The starting design is a 63-residue minibinder that lays two helices against a mostly helical patch of corrinoid adenosyltransferase from Candidatus Shapirobacteria. All structures and outcomes here come from computation, not experiment.

Target sequence: MSIVTKTGDKGETGVMGKRLSKDDVLLETIGELDELMAVMGIVKLKIKINELIIKNINNDLYKISGLLAGWKVEIDLVSKIKKMEDEIYKKEKKMKLVNRFLKPGDDLDVWLNWARTVCRRAERRMVSLNKVEKIDKNILIFINRLSDYLFILSRRQK

Starting binder: FMDLLWEFAGNREVIRQLFGFRLQLLDVDNDDSLSEREKRRKRRAIRRDMRAFIREARERQAQ

In silico complex, binder last:
Amino acid sequence: MSIVTKTGDKGETGVMGKRLSKDDVLLETIGELDELMAVMGIVKLKIKINELIIKNINNDLYKISGLLAGWKVEIDLVSKIKKMEDEIYKKEKKMKLVNRFLKPGDDLDVWLNWARTVCRRAERRMVSLNKVEKIDKNILIFINRLSDYLFILSRRQK
Amino acid sequence: FMDLLWEFAGNREVIRQLFGFRLQLLDVDNDDSLSEREKRRKRRAIRRDMRAFIREARERQAQ
Repeated sequence: MSIVTKTGDKGETGVMGKRLSKDDVLLETIGELDELMAVMGIVKLKIKINELIIKNINNDLYKISGLLAGWKVEIDLVSKIKKMEDEIYKKEKKMKLVNRFLKPGDDLDVWLNWARTVCRRAERRMVSLNKVEKIDKNILIFINRLSDYLFILSRRQK
Repeated sequence: FMDLLWEFAGNREVIRQLFGFRLQLLDVDNDDSLSEREKRRKRRAIRRDMRAFIREARERQAQ
């Protein structure tokens, strides 16, 4: 059987030219997650607080890559998403009470903003993948929430 | 690792198995019941099996 689905028989050849195959879109998505994990590793080194949370997120991204590649991985994405949502909510409440100002170009803010942009690029690749090969919607929710988490972290004051 | 995945673009089964090896390594790293010596031994075995798998996959692709 061809790697091109019969219902999506245009995924590779719908426009003659340089359209990516479904396998190419998958590998591009995995590549974005690989870069995101590397950048998150840098963030972990720069952020002494939340180090365990960042490590756990990277383990989750690793497992998500395996799920996308077709490996059977045990992970409770709903629970992981809720944990990030709870952390975001707590930090948003605290920020409204403190009325902080963060100057552009702080080293920590720069690294977190870079991680956020990589995360948003990975999300766009996942959306593209989902158009040609349906993926678990909780993976999409996870990556979206991660960008929110990185944003809220980038707004913190020391 | 990404270069390795791209080498086998178009072969979902090989890609899936390569992630299987990487996830086994993650499981070893996260297993708190293992000493560091046991972790090193298990990682070495997994990497050996991965290298053998890669060699066989390359041979099949060249045919």

On the binder's first helix, Met2 rests on target Ile30, Gly31 and Asp34, while Leu5 and Trp6 cover target Leu27. The backbone of loop residue Gly10 hydrogen-bonds to target Asp23. On the second helix, Arg12 forms salt bridges with target Asp23 and Glu133, and Arg16, Phe19, Arg22, Leu23 and Leu26 line the target stretch from Tyr62 to Trp71. Every substitution is made in the binder, on the best design so far.

## Round 1

Problem: Suppose someone swaps in Asn11→Phe and Arg16→Glu. Is that an upgrade for binding?

Solution: No, a predicted downgrade. Phe11 finds no steady partner, and binder Arg12 stops packing against target Asp23. Glu16 still lies on target Gly70 and Trp71, though with the opposite charge. Either substitution could be responsible.

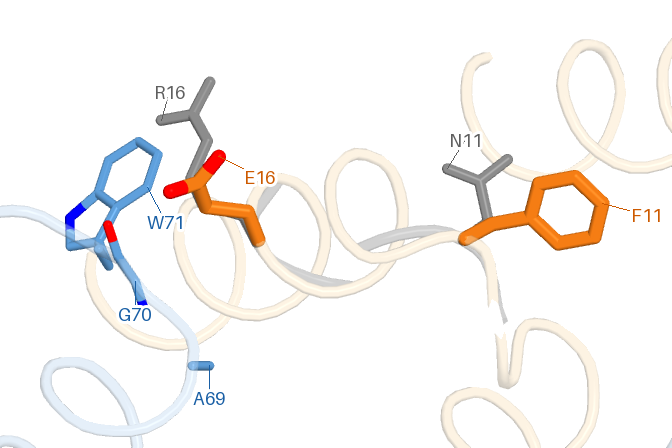
Arg16→Glu and Asn11→Phe with target Ala69, Gly70 and Trp71; old side chains are gray, new ones orange and target residues blue. These views use one predicted model apiece and draw its polar contacts as dashes; some don't hold up in repeat predictions, and the text doesn't count them.

## Round 2

Problem: How do Ile15→Asp and Leu23→Val change binding?

Solution: They sharply erode predicted binding, leaving the binder's placement uncertain. Ile15 normally meets target Leu27, and Leu23 spans target Tyr62, Lys63 and Trp71. Putting a charge against leucine is a plausible cost.

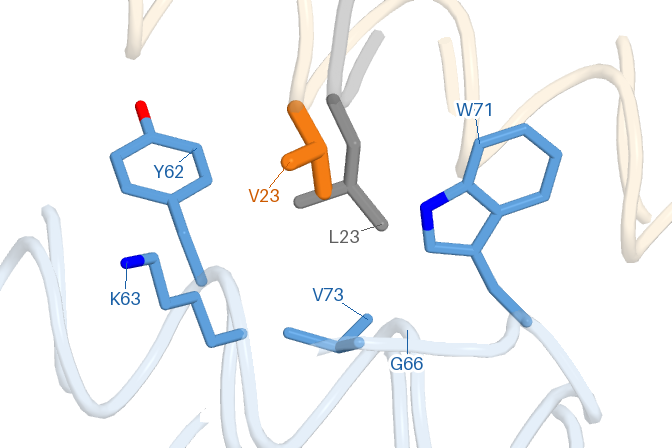
Leu23→Val with target Tyr62, Lys63 and Trp71.

## Round 3

Problem: Would you keep or drop the variant with Gly10→Asn and Asn11→Lys?

Solution: Either way; modelled binding hardly shifts, so the starting design stays. Asn10 only grazes target Asp23, without glycine's backbone hydrogen bond, and Lys11 makes no lasting contact. That bond may be dispensable.

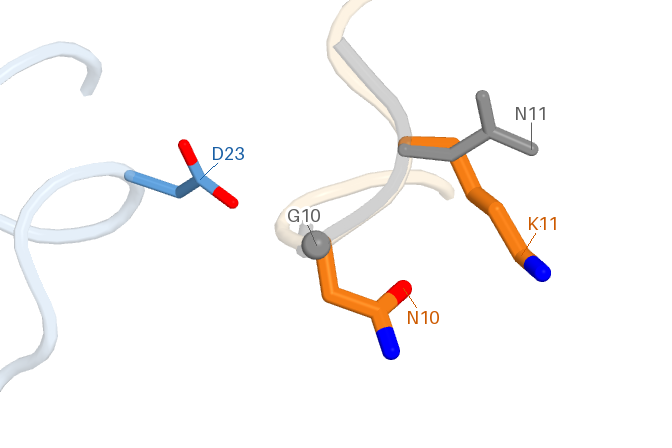
Gly10→Asn and Asn11→Lys with target Asp23.

## Round 4

Problem: Would Arg16→Glu, Phe19→Leu and Leu26→Ile be an upgrade?

Solution: No, a large predicted downgrade, with no reliable binding arrangement. All three alter the second helix's contact face. Leucine may underfill Phe19's site among target Ile30, Ser65, Gly66 and Ala69, but its effect is not isolated.

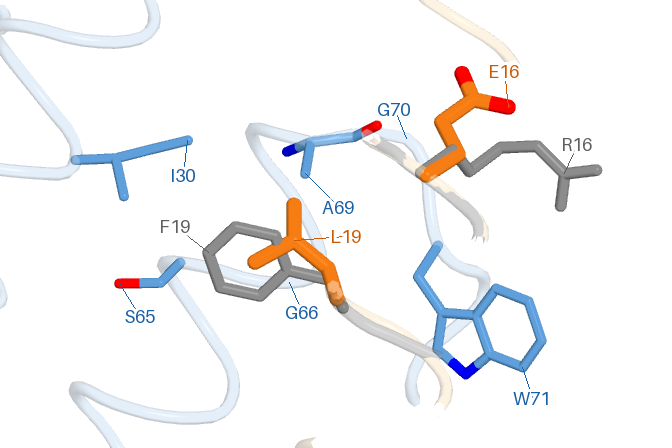
Phe19→Leu and Arg16→Glu, overlaid on the earlier design's pose, with target Ile30, Ala69 and Trp71.

## Round 5

Problem: What do Ile15→Ser and Phe19→Tyr do to binding?

Solution: They are predicted to weaken it greatly, and no clear fit emerges. Serine offers target Leu27 less nonpolar surface, while tyrosine adds a hydroxyl that may be hard to bury near target Ile30 and Ala69.

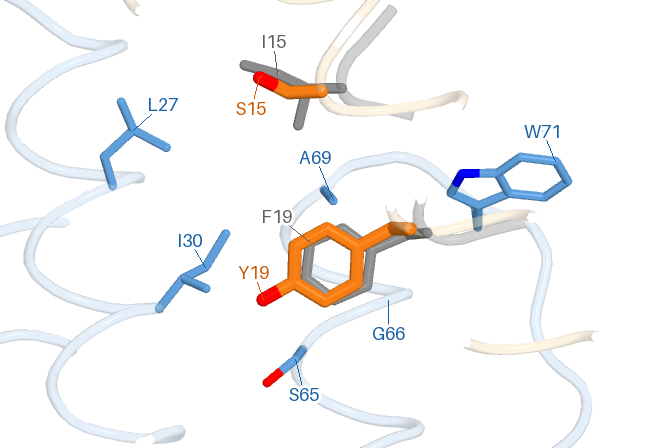
Phe19→Tyr and Ile15→Ser with target Leu27, Ile30 and Ala69.

## Round 6

Problem: Would you keep or drop Gly20→Tyr with Arg22→Val?

Solution: Drop it; computed binding suffers and the docking becomes doubtful. Valine cannot reproduce Arg22's side-chain hydrogen bond to target Tyr62, and tyrosine may crowd target Trp71, which Gly20 only brushes.

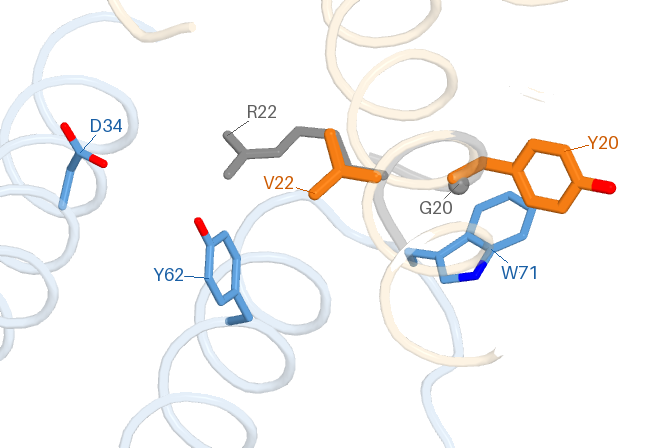
Arg22→Val and Gly20→Tyr with target Asp34, Tyr62 and Trp71.

## Round 7

Problem: Suppose Phe19→Asp and Leu23→Met go in. Is that an upgrade?

Solution: No, a modelled downgrade, without a dependable structure. Methionine preserves Leu23's nonpolar character, so the likelier cost is aspartate's charge where Phe19 sits against target Ile30 and Ala69.

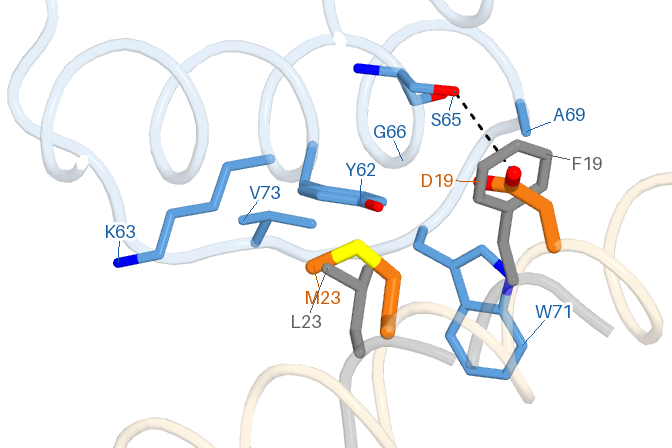
Leu23→Met and Phe19→Asp with target Tyr62, Gly66, Ala69 and Trp71.

## Round 8

Problem: Briefly, how do Asn11→Leu and Phe19→Leu affect binding?

Solution: They erode expected binding and leave the pose unresolved. Asn11 has little contact to lose, which suggests that leucine fills the space between target Ile30 and Ala69 less well than phenylalanine.

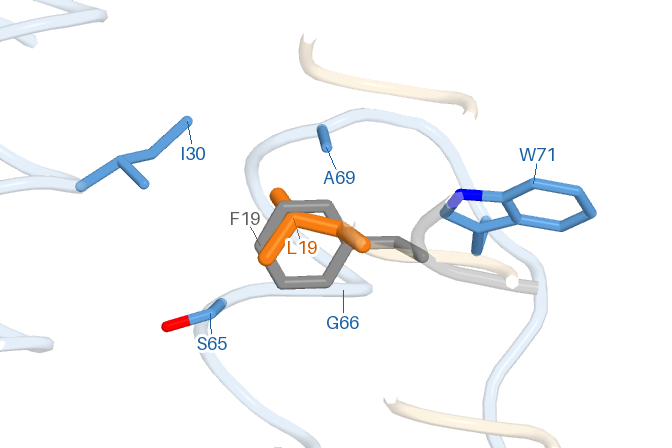
Phe19→Leu with target Ile30, Ser65, Gly66 and Ala69.

## Round 9

Problem: Is Leu5→Tyr with Asn11→Leu one to keep or drop?

Solution: Drop it; predicted binding suffers badly, and the binder cannot be placed reliably. Leu5 rests on target Leu27, where a bulky aromatic ring may not fit, although Leu11 could also contribute.

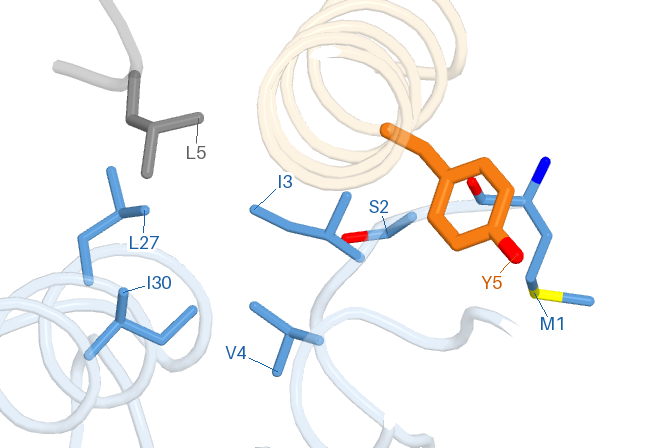
Leu5→Tyr, overlaid on the earlier design's pose, with target Met1 through Val4, Leu27 and Ile30.

## Round 10

Problem: Suppose someone introduces Asp3→Arg and Phe19→Met. Is that an upgrade?

Solution: Yes, a predicted upgrade, and both carry forward. Met19 touches the same target residues as phenylalanine: Ile30, Ser65, Gly66 and Ala69. Position 3 has no stable contact before or after, so the contacts alone do not explain the gain. Flexible, unbranched methionine may fit better than a ring, leucine or aspartate.

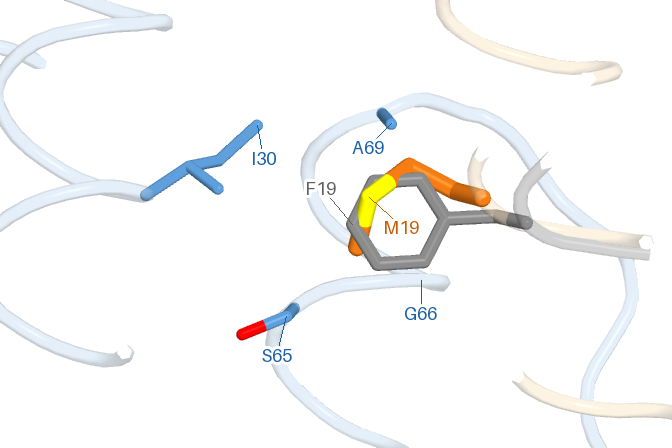
Phe19→Met with target Ile30, Ser65, Gly66 and Ala69.

## Round 11

Problem: How do Gln17→Ser and Gly20→Ile change binding?

Solution: They severely erode computed binding. Ser17 gives up a faint contact with target Trp71, while Ile20 now presses against that ring. Binder Met19 loses target Gly66 and binder Leu23 loses target Lys63, suggesting that the added bulk props the helix away.

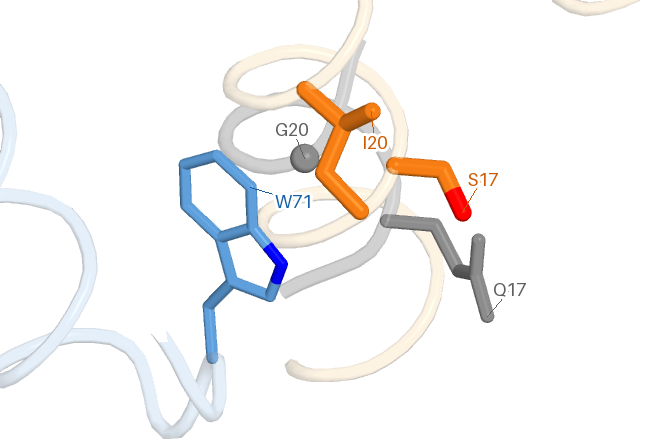
Gly20→Ile and Gln17→Ser with target Trp71.

## Round 12

Problem: Would you keep or drop Met2→His with Arg16→Leu?

Solution: Drop it; modelled binding suffers greatly. His2 hydrogen-bonds to the target backbone at Leu27 and Gly31 but gives up methionine's packing against target Ile30 and Asp34. Leu16 retains target Gly70 and Trp71, while binder Met19 loses target Gly66. The new bonds may not repay the lost packing.

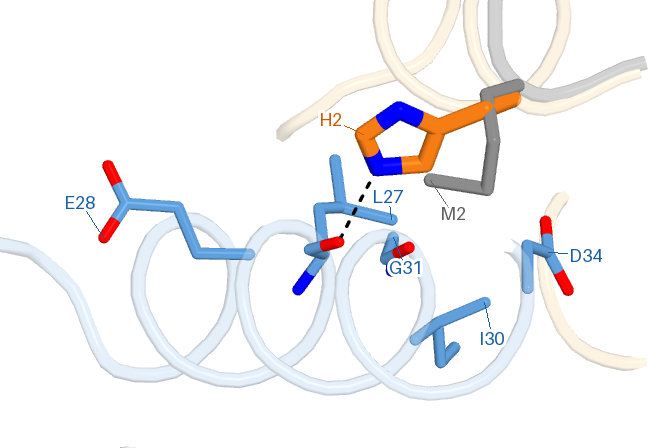
Met2→His with target Leu27, Ile30, Gly31 and Asp34.

## Round 13

Problem: Would Met2→Leu and Leu26→Phe be an upgrade?

Solution: No, more of a wash in the prediction, and neither is retained. Leu2 keeps only target Gly31, and binder Met19 loses target Gly66, but binder Leu5 picks up target Ile30, perhaps compensating. Phe26 meets target Asn59 and Tyr62, as Leu26 does in the best design so far.

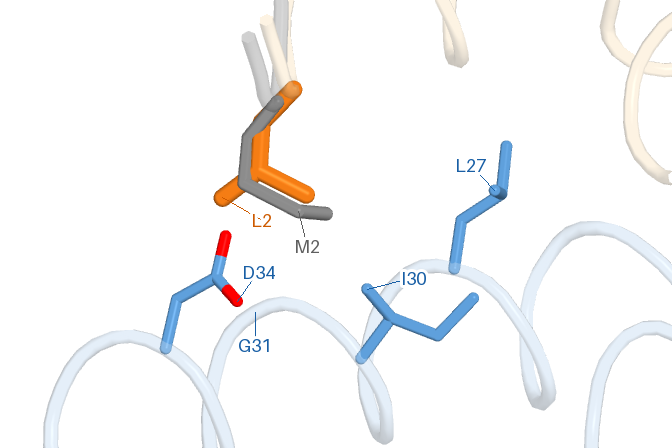
Met2→Leu with target Ile30, Gly31 and Asp34.

## Round 14

Problem: What do Ala9→Val, Arg16→Phe and Gln24→Met do to binding?

Solution: They leave predicted binding about as is, and none carries forward. Val9 packs more fully against target Asp23 and Leu27, Phe16 adds a backbone hydrogen bond with target Trp71, and Met24 has no regular partner. Losses may offset the gains: binder Leu23 trades target Tyr62 and Lys63 for Gly66, which binder Met19 releases.

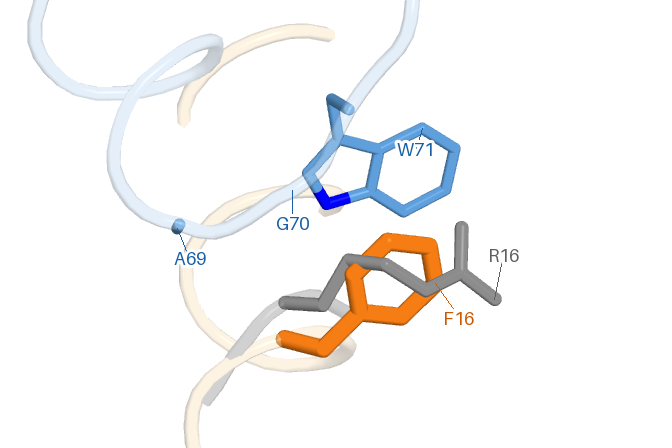
Arg16→Phe with target Ala69, Gly70 and Trp71.

## Round 15

Problem: Would you keep or drop Leu23→Val with Leu26→Asn?

Solution: Keep it; expected binding improves, making this the best design so far. Val23 holds target Trp71 but no longer reaches Tyr62 or Lys63. Asn26 stays against target Tyr62 and turns packing with target Asn59 into a hydrogen bond, which may suit that polar partner. Valine's acceptance here points toward Asp15 as the trouble in round 2.

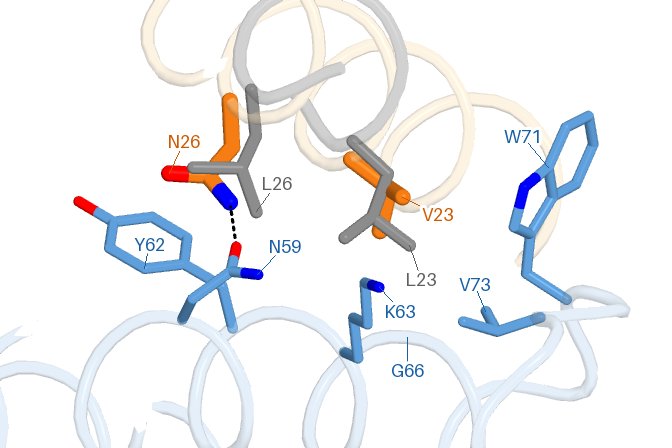
Leu23→Val and Leu26→Asn with target Asn59, Tyr62 and Trp71.

## Round 16

Problem: Suppose someone swaps in Trp6→Arg, Ala9→Lys and Asn26→Glu. Is that an upgrade?

Solution: Yes, a computed upgrade, and all three stay. Where alanine only skims the surface, Lys9 lies along target Leu20, Asp23 and Asp24, forming a salt bridge with Asp24. Arg6 keeps target Leu27 but sheds tryptophan's contacts with Asp24 and Glu28. Glu26 keeps target Tyr62 without the bond to Asn59. Binder Ile15 also leaves target Leu27, and binder Arg22 loses a hydrogen bond to target Ser65. Added positive charge beside the acidic patch plausibly outweighs these losses.

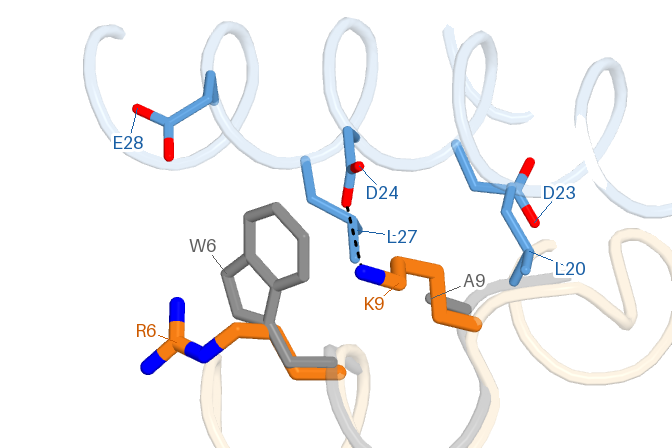
Ala9→Lys and Trp6→Arg with target Leu20, Asp23, Asp24, Leu27 and Glu28.

## What the target wants

The round 16 design is the overall best, with a confidently modelled interface and far better predicted binding than the start. It carries Asp3→Arg, Trp6→Arg, Ala9→Lys, Phe19→Met, Leu23→Val and Leu26→Glu.

Final binder: FMRLLREFKGNREVIRQLMGFRVQLEDVDNDDSLSEREKRRKRRAIRRDMRAFIREARERQAQ

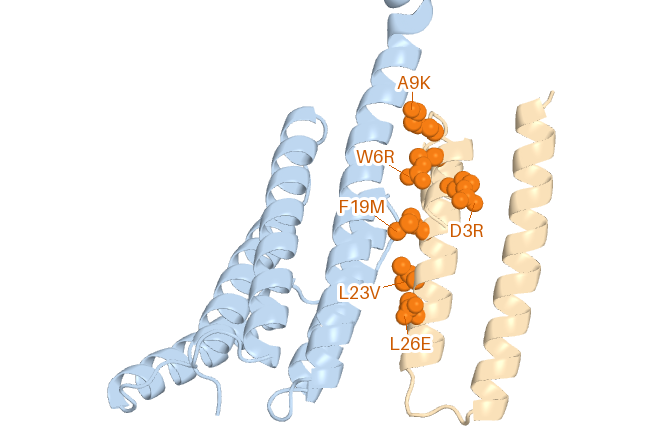
The final complex, with the target pale blue, the binder pale orange and side chains that differ from the start as orange spheres.

The predictions favor a nonpolar center bordered by positive charges. Binder Met2 and Leu5 cover target Leu27, flexible Met19 sits among target Ile30, Ser65, Gly66 and Ala69, and Arg16 and Val23 flank target Trp71. Around them, binder Lys9 pairs with target Asp24, Arg12 with target Asp23 and Glu133, and Arg22 with target Asp34. Polar side chains suit the far edge, where binder Glu26 meets target Tyr62 and binder Asn30 hydrogen-bonds to target Asn59.

The predictions argue against small polar residues at binder position 15, bulk at 20, leucine, tyrosine or aspartate at 19, histidine at 2, tyrosine at 5, glutamate at 16 and valine at 22. Because the substitutions come in groups, each of these preferences remains an inference.